# Shaping a minibinder against a Streptomyces multi-ubiquitin domain protein

The surface covered by this binder is a patch of β-strands and neighboring loops on a multi-ubiquitin domain-containing protein from an unclassified Streptomyces. Valines and threonines make up much of it, with charged side chains alongside.

Target sequence: MSRAAVVTRGTVSLASMKSMRGAEMSDVSAAPGAHQRGYKIVVNTREKTVHKDTLTFEEVVRLAFDPVPSGPNVFITVSFRHAHQKPADGTLSAGESVEIKNGTVFTVVATDKS

Starting minibinder, 71 residues: SDDDETKEEKEKDYKFLKMMFKMLASEVFPDDPKKYKKAMDYFDKNRKKDKPFTLKDIKELTNFVEKVAKE

This is the structural model for those sequences.
Amino acid sequence: MSRAAVVTRGTVSLASMKSMRGAEMSDVSAAPGAHQRGYKIVVNTREKTVHKDTLTFEEVVRLAFDPVPSGPNVFITVSFRHAHQKPADGTLSAGESVEIKNGTVFTVVATDKS
Amino acid sequence: SDDDETKEEKEKDYKFLKMMFKMLASEVFPDDPKKYKKAMDYFDKNRKKDKPFTLKDIKELTNFVEKVAKE
């Protein structure tokens, strides 16, 4: 069974990589609550700027995929490193959140177990 | 002392970054094992285990994949 990430060809093309960086920055331009700078993080090799101290599983998945892969056999796994919490690395499950900082990195994998 | 503890953290960073870069290379080169290998060889040669990865490191690796895709 191929566990190749569902980072599909339509989502990660040469032009898409460059274009998505620009669009991602505009998506999170809303003013932050405490400090205006926001956090620079990485999701599946793409830099994101977010203006929240905490991200939910669902928020991270939406940063990784647009649209989010779905289906009865789709499994989404979120892994992180360099988070602003203890433990600083691990996995994030649905309904959970993680506190972030500059340099927090996420890998989001969608698999279809049919 | 300091070197031993940091070595484990650097190895975790390396493994995490490598997994992420494999996903990128597989997406860009699903039917081209030569270009896939070229990308992964670049990663292995240019990712130093003695430092945590940075946003700049990720950008450099991604740029190389773009270069290989144009060949």
């Amino acid at each position: 069974m191929s566990r190749a990430a569902v980072v599909t060809r339509g989502t990660v093309s040469l032009a898409s990589m460059k274009s998505m960086r620009g669009a991602e920055m505009s998506d999170v331009s809303a003013a932050p609550g405490a400090h205006q700078r926001g956090y620079k993080i990485v999701v599946n090799t793409r830099e994101k700027t977010v203006h929240k101290d905490t991200l939910t599983f669902e928020e991270v998945v939406r940063l990784a995929f647009d649209p989010v892969p779905s289906g009865p056999n789709v499994f989404i796994t979120v892994s992180f490193r360099h988070a602003h919490q203890k433990p600083a690395d691990g996995t994030l499950s649905a309904g959970e959140s993680v506190e972030i900082k500059n340099g927090t990195v996420f890998t989001v994998v969608a698999t279809d177990k049919s | 002392s300091d070197d031993d503890e940091t070595k484990e953290e650097k190895e975790k960073d390396y493994k995490f970054l490598k997994m992420m870069f494999k996903m990128l290379a597989s997406e860009v080169f699903p039917d081209d094992p030569k270009k896939y290998k070229k990308a992964m060889d670049y990663f292995d040669k240019n990712r130093k285990k003695d430092k945590p990865f940075t946003l700049k490191d990720i950008k450099e690796l991604t740029n190389f994949v773009e270069k290989v895709a144009k060949e």

The binder's first helix lies across target S79 to H82 and V105 to V109, while its third helix meets K40, V42 and T45. Each candidate is a mutated copy of the incumbent, the best design so far, and is compared with it. Every structure and binding outcome here is a prediction from a modeled interface, not a measurement.

## Candidate 1: E9Q

Binder E9, in helix 1, forms a salt bridge with target R81. When introduced into this binder, E9Q is predicted to impair binding severely. No reliable pose emerges. Glutamine keeps the shape of glutamate without its charge, which suggests that the attraction to R81 matters.

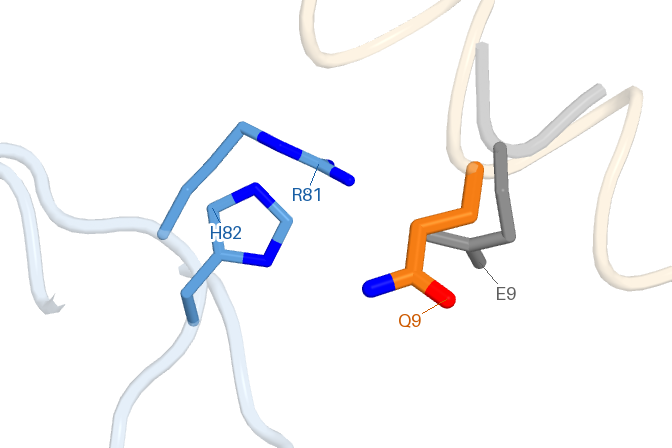
E9Q is laid onto the earlier pose near target R81 and H82, with the old side chain gray, the new one orange and target residues blue. In every panel, a dashed line is a polar contact in that particular model; only those that persist from model to model count as bonds in the text.

## Candidate 2: I58K

Binder I58, in helix 3, packs against target V42 and T45. I58K greatly weakens predicted binding. The variant cannot be placed with confidence, plausibly because a charged lysine is costly to bury against these small, uncharged residues.

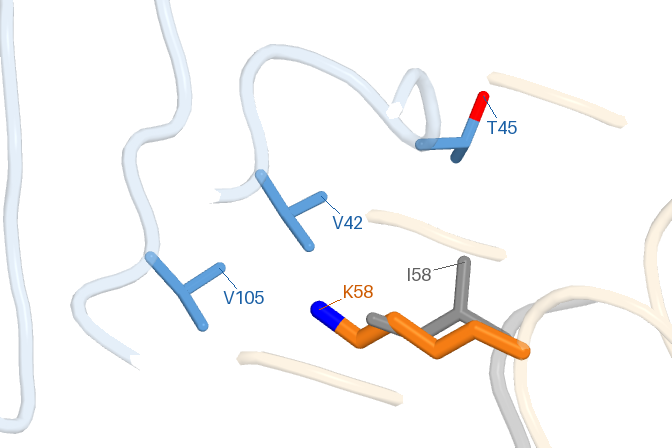
I58K is laid onto the earlier pose near target V42, T45 and V105.

## Candidate 3: E66S

Binder E66, late in helix 3, rests against target L14. When E66S is modeled, the complex is essentially unaffected. The shorter serine makes no lasting contact, so the L14 interaction appears dispensable. The starting design remains the incumbent.

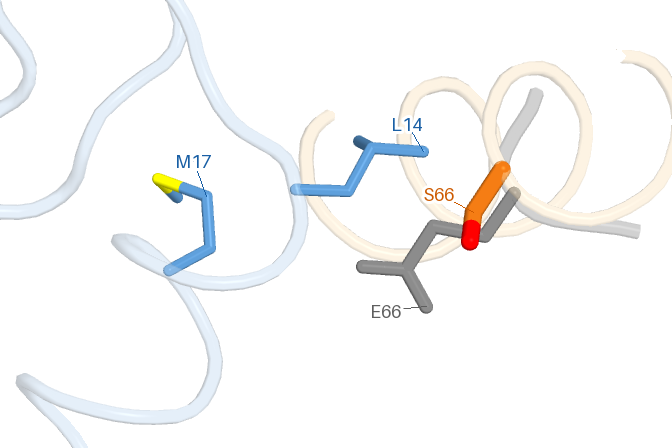
E66S is shown with target L14 and M17.

## Candidate 4: D13N

Binder D13, in helix 1, forms a salt bridge with target R81 and a hydrogen bond to H82. Variant D13N is predicted to be affinity-lowering, and its pose is uncertain. Asparagine can still form hydrogen bonds, so the missing charge is the likelier cause, as at position 9.

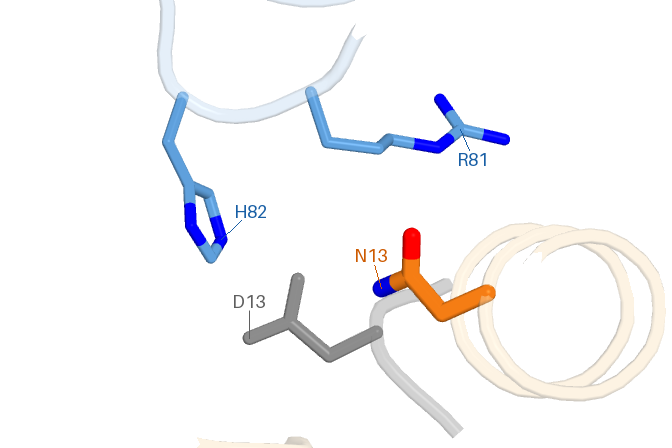
D13N is shown with target R81 and H82.

## Candidate 5: L24I

Binder L24, in helix 1, touches target M17 and T45. In predicted binding, the L24I variant underperforms the incumbent. It has no dependable pose. Isoleucine branches at the β-carbon, next to the backbone, which may suit this helical position less well.

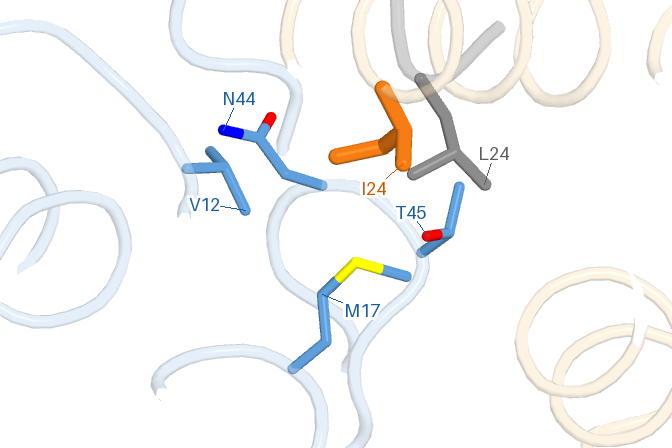
L24I is shown with target V12, M17, N44 and T45.

## Candidate 6: F16R+L24Y

Binder F16, in helix 1, sits against target S79, F80, R81, V105, F106 and T107, while L24 touches M17 and T45. Together, the mutations are predicted to impair binding severely, leaving no credible pose. An arginine at 16 would bring positive charge close to target R81, but this pair cannot separate the two effects.

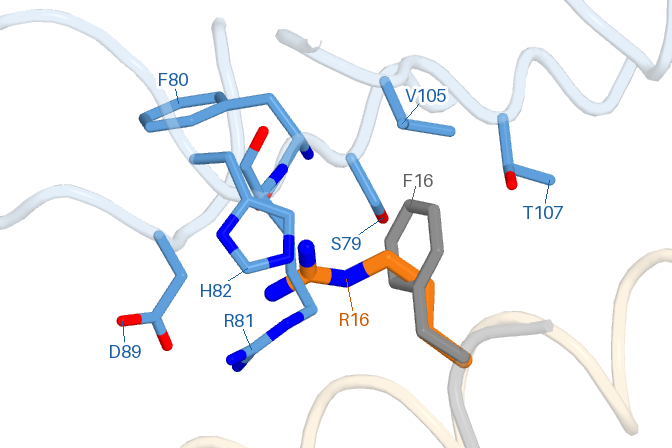
F16R is laid onto the earlier pose among target residues including F80, R81, V105 and T107.

## Candidate 7: L55W

Binder L55, in helix 3, packs against target K40 and V42. L55W weakens predicted binding, and the binder's placement becomes uncertain. Tryptophan may be too bulky for the space beside this strand.

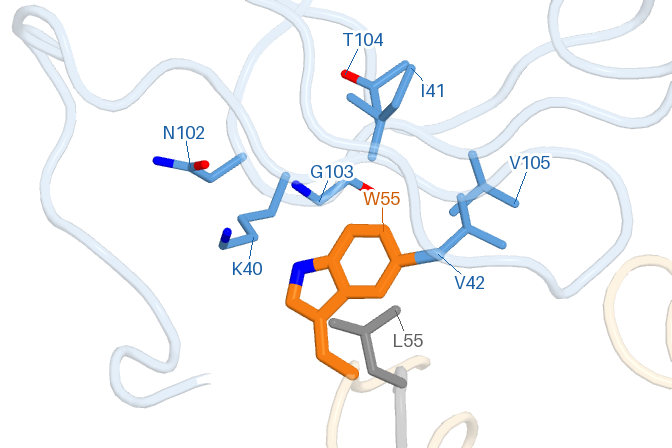
L55W is shown with target residues including K40, V42, G103 and V105.

## Candidate 8: E27K+L55P

Binder E27, in helix 1, only grazes target R9 and G10, while L55 lies on K40 and V42. When E27K+L55P is modeled, the complex is strongly destabilized, with no trustworthy pose. Proline could distort helix 3, and the charge reversal could also contribute.

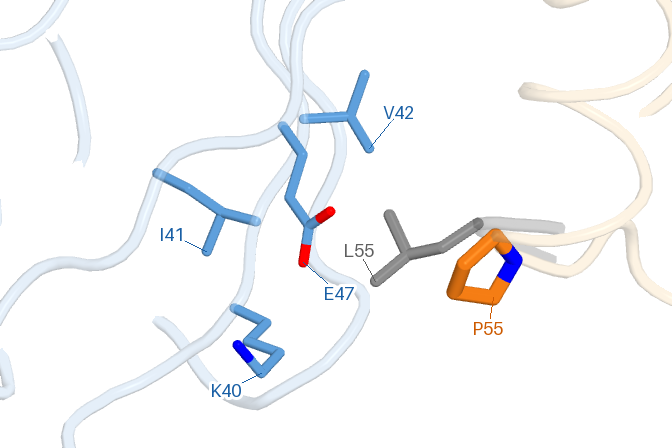
L55P is laid onto the earlier pose near target K40, I41, V42 and E47.

## Candidate 9: F16S+K59R

Binder F16 spans the target strands around F80 and V105, whereas K59, in helix 3, has no persistent partner. Variant F16S+K59R is predicted to be strongly affinity-lowering. No clear pose is found. Replacing a broad ring with a small serine is the likelier cause, although neither mutation is isolated.

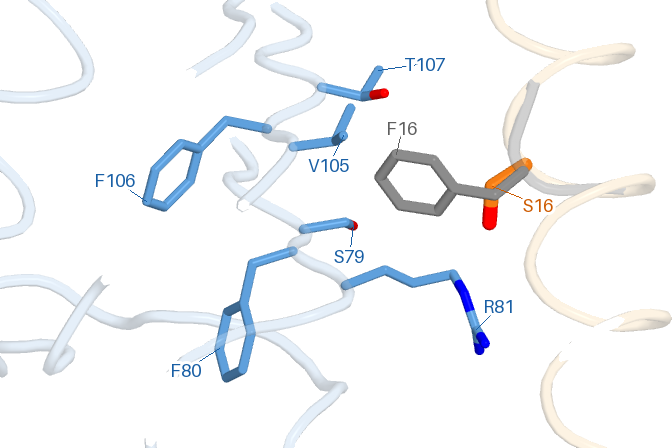
F16S is laid onto the earlier pose near target S79 to R81 and V105 to T107.

## Candidate 10: L24Y

Binder L24, which touches target M17 and T45, now changes to tyrosine on its own. In predicted binding, the L24Y variant far outperforms the incumbent, and it takes over that role.

Y24 packs against T45 and no longer against M17. Its flat ring may cover the threonine better, though the contacts alone do not explain so large a gain. This result also points to F16R as the liability in candidate 6.

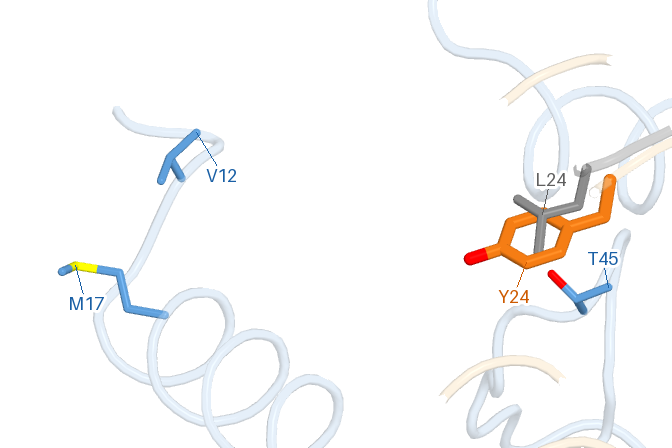
L24Y is shown with target V12, M17 and T45.

## Candidate 11: E27Q

In the new incumbent, binder E27 has no stable contact with the target. When introduced here, E27Q is predicted to impair binding severely. Q27 also finds no partner. Elsewhere, binder K12 settles against target R81, while L55 loses target G103 and I58 loses V105. Nothing at position 27 itself explains the drop.

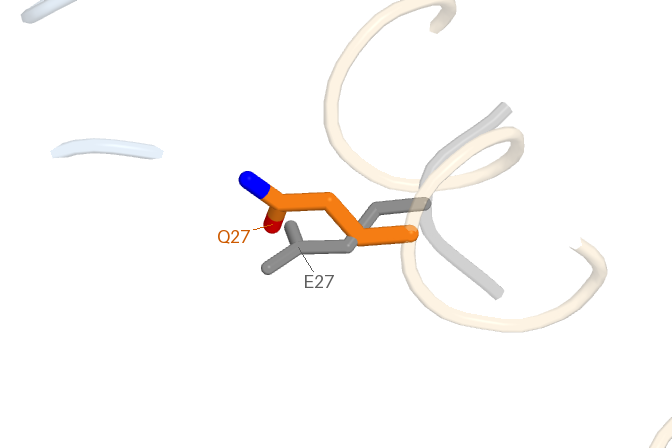
E27Q is shown with no target residue close enough to draw.

## Candidate 12: K12H

Binder K12, in helix 1, brushes target R81 and D89. K12H greatly weakens predicted binding, and no convincing pose remains. Histidine is shorter and mostly neutral, so attraction to D89 may be lost, but such marginal contacts make this explanation tentative.

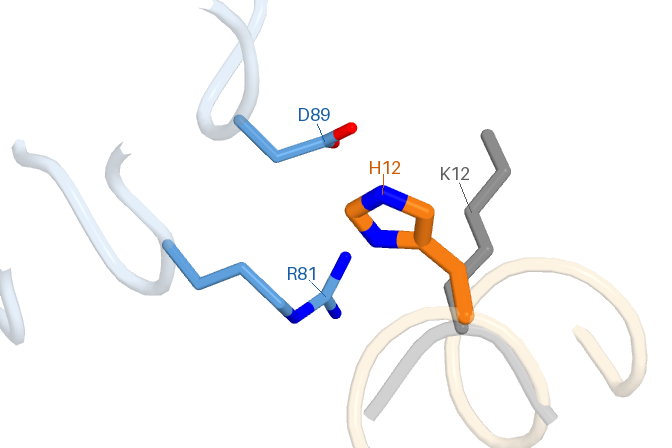
K12H is laid onto the earlier pose near target R81 and D89.

## Candidate 13: F16M+L55F

Binder F16 now covers target S79, F80, R81, V105 and F106, and L55 touches K40, V42 and G103. When F16M+L55F is modeled, the complex is strongly destabilized.

M16 trades F106 for T107, and F55 keeps V42 but exchanges K40 and G103 for E47. Binder I58 loses target V105, and K12 approaches the like-charged R81. Either mutation could be responsible for this apparently poorer fit.

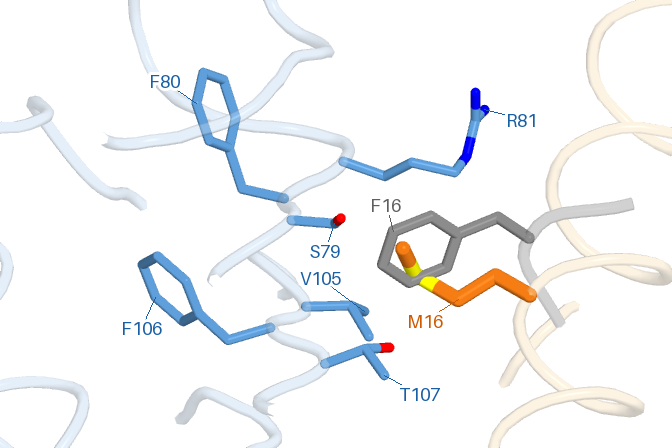
F16M is shown with target S79 to R81 and V105 to T107.

## Candidate 14: M23R+L55I

Binder M23, in helix 1, packs against target T107 and V109, and L55 against K40, V42 and G103. Variant M23R+L55I is predicted to be affinity-enhancing. It becomes the incumbent, carrying both mutations forward with L24Y.

R23 retains only V109, presumably through its hydrocarbon stem, while I55 keeps all of leucine's partners. The contacts offer no clear reason for the gain, and neither mutation can be credited alone.

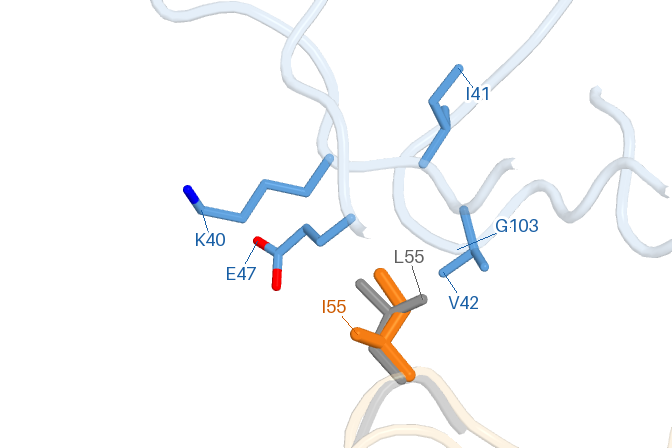
L55I is shown with target K40, I41, V42, E47 and G103.

## Candidate 15: I58L

Binder I58 now touches target V42, T45 and V105. In predicted binding, the I58L variant falls far short of the incumbent. L58 keeps V42 and T45 but misses V105, and binder F53 loses target H82. Since leucine is similarly hydrophobic, the site seems to need isoleucine's shape as well as its nonpolar character.

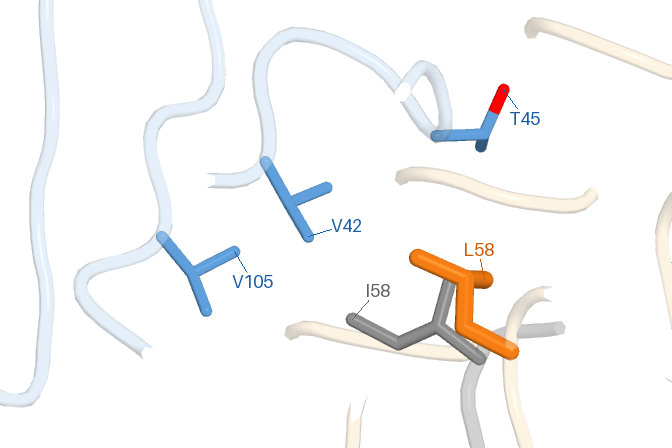
I58L is shown with target V42, T45 and V105.

## Candidate 16: F21I

Binder F21, in helix 1, makes no regular contact with the target. When introduced into this binder, F21I has essentially no effect on predicted binding. I21 also stays clear of the target, and a new salt bridge between binder K12 and target D89 brings no evident benefit. The incumbent keeps F21.

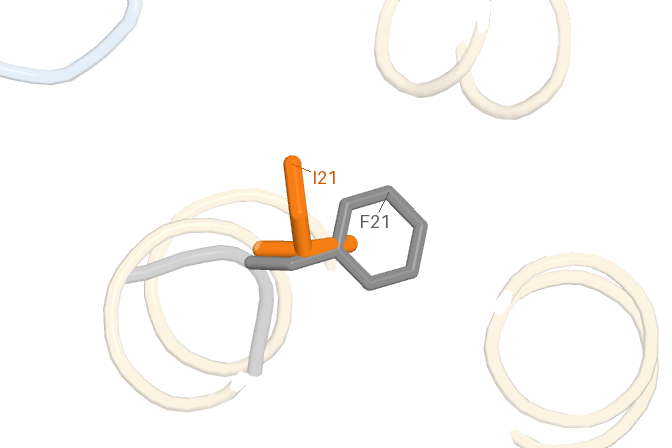
F21I is shown with the old binder laid onto the new pose and no target residue close enough to draw.

## Candidate 17: Y24V

Binder Y24 rests on target T45. Y24V greatly weakens predicted binding. V24 touches both N44 and T45, and binder F16 and M20 gain partners, so more contacts need not mean a better interface. Taken with L24I, the result suggests that this position favors a large ring over β-branched side chains.

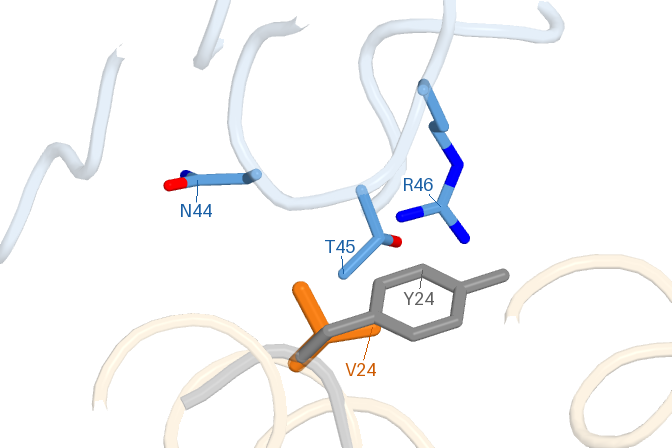
Y24V is shown near target N44, T45 and R46, with the old binder laid onto the new pose.

## Candidate 18: F53Y

Binder F53, in the loop before helix 3, packs against target H82 and V105. When F53Y is modeled, the complex is destabilized. Y53 holds neither partner, and binder T62 loses target T45. The added hydroxyl may be hard to accommodate where the plain ring fits.

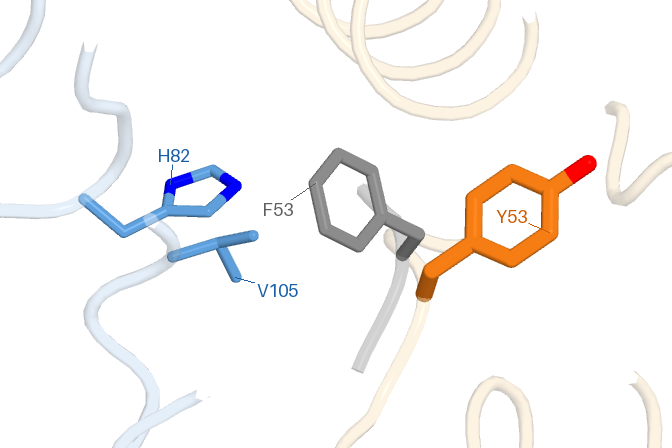
F53Y is shown with target H82 and V105.

## Candidate 19: F16I

Binder F16 lies across target S79, F80, R81, V105 and F106. Variant F16I is predicted to be strongly affinity-lowering, with no reliable pose. This single mutation suggests that hydrophobicity is not enough and that the broad ring matters, consistent with the paired candidates carrying arginine, serine or methionine here.

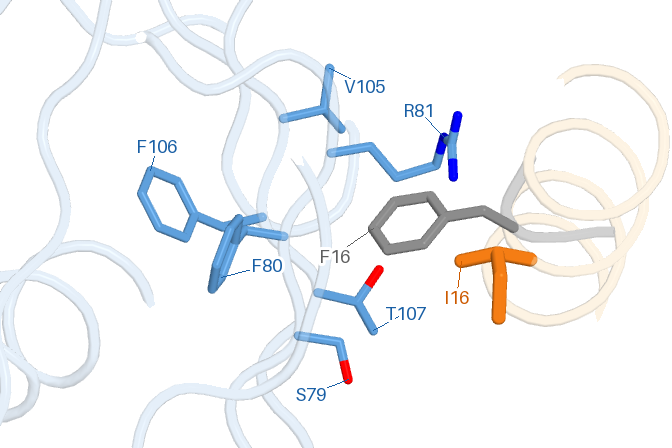
F16I is laid onto the earlier pose near target S79 to R81 and V105 to T107.

## The resulting design

The best design is candidate 14, which differs from the start by M23R+L24Y+L55I. Its modeled interface is confident, and its predicted binding is far better than that of the starting design.

Final sequence: SDDDETKEEKEKDYKFLKMMFKRYASEVFPDDPKKYKKAMDYFDKNRKKDKPFTIKDIKELTNFVEKVAKE

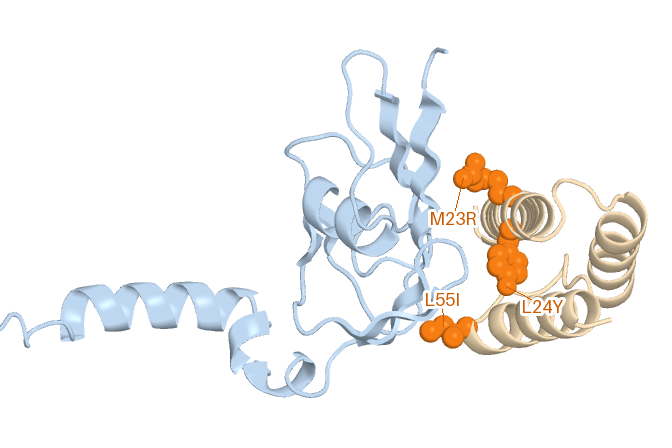
The final complex has the target in pale blue, the binder in pale orange and the side chains that differ from the start as orange spheres.

## What the target wants from a binder

The predictions favor a nonpolar center bordered by complementary charges. On helix 1, they favor acidic E9 and D13 facing target R81, phenylalanine at 16 across the strands bearing F80 and V105, and tyrosine at 24 on T45. Binder F53 supplies a plain aromatic ring against target H82 and V105.

On helix 3, they favor isoleucine at 58 against target V42, T45 and V105, and a medium-sized aliphatic residue at 55 beside K40 and V42. I55 and R23, which rests on target V109, are supported only as a pair. Binder M20 and T62 add packing on target T45, and K59 forms a salt bridge with target E47, though none of the three is tested alone.

The predictions argue against neutralizing binder E9 or D13, removing the ring at 16, β-branching at 24, a hydroxyl at 53, tryptophan at 55, and lysine or even leucine at 58. Positions 21 and 66 tolerate the substitutions tried, but K12 and E27 are best retained despite having little or no direct contact with the target.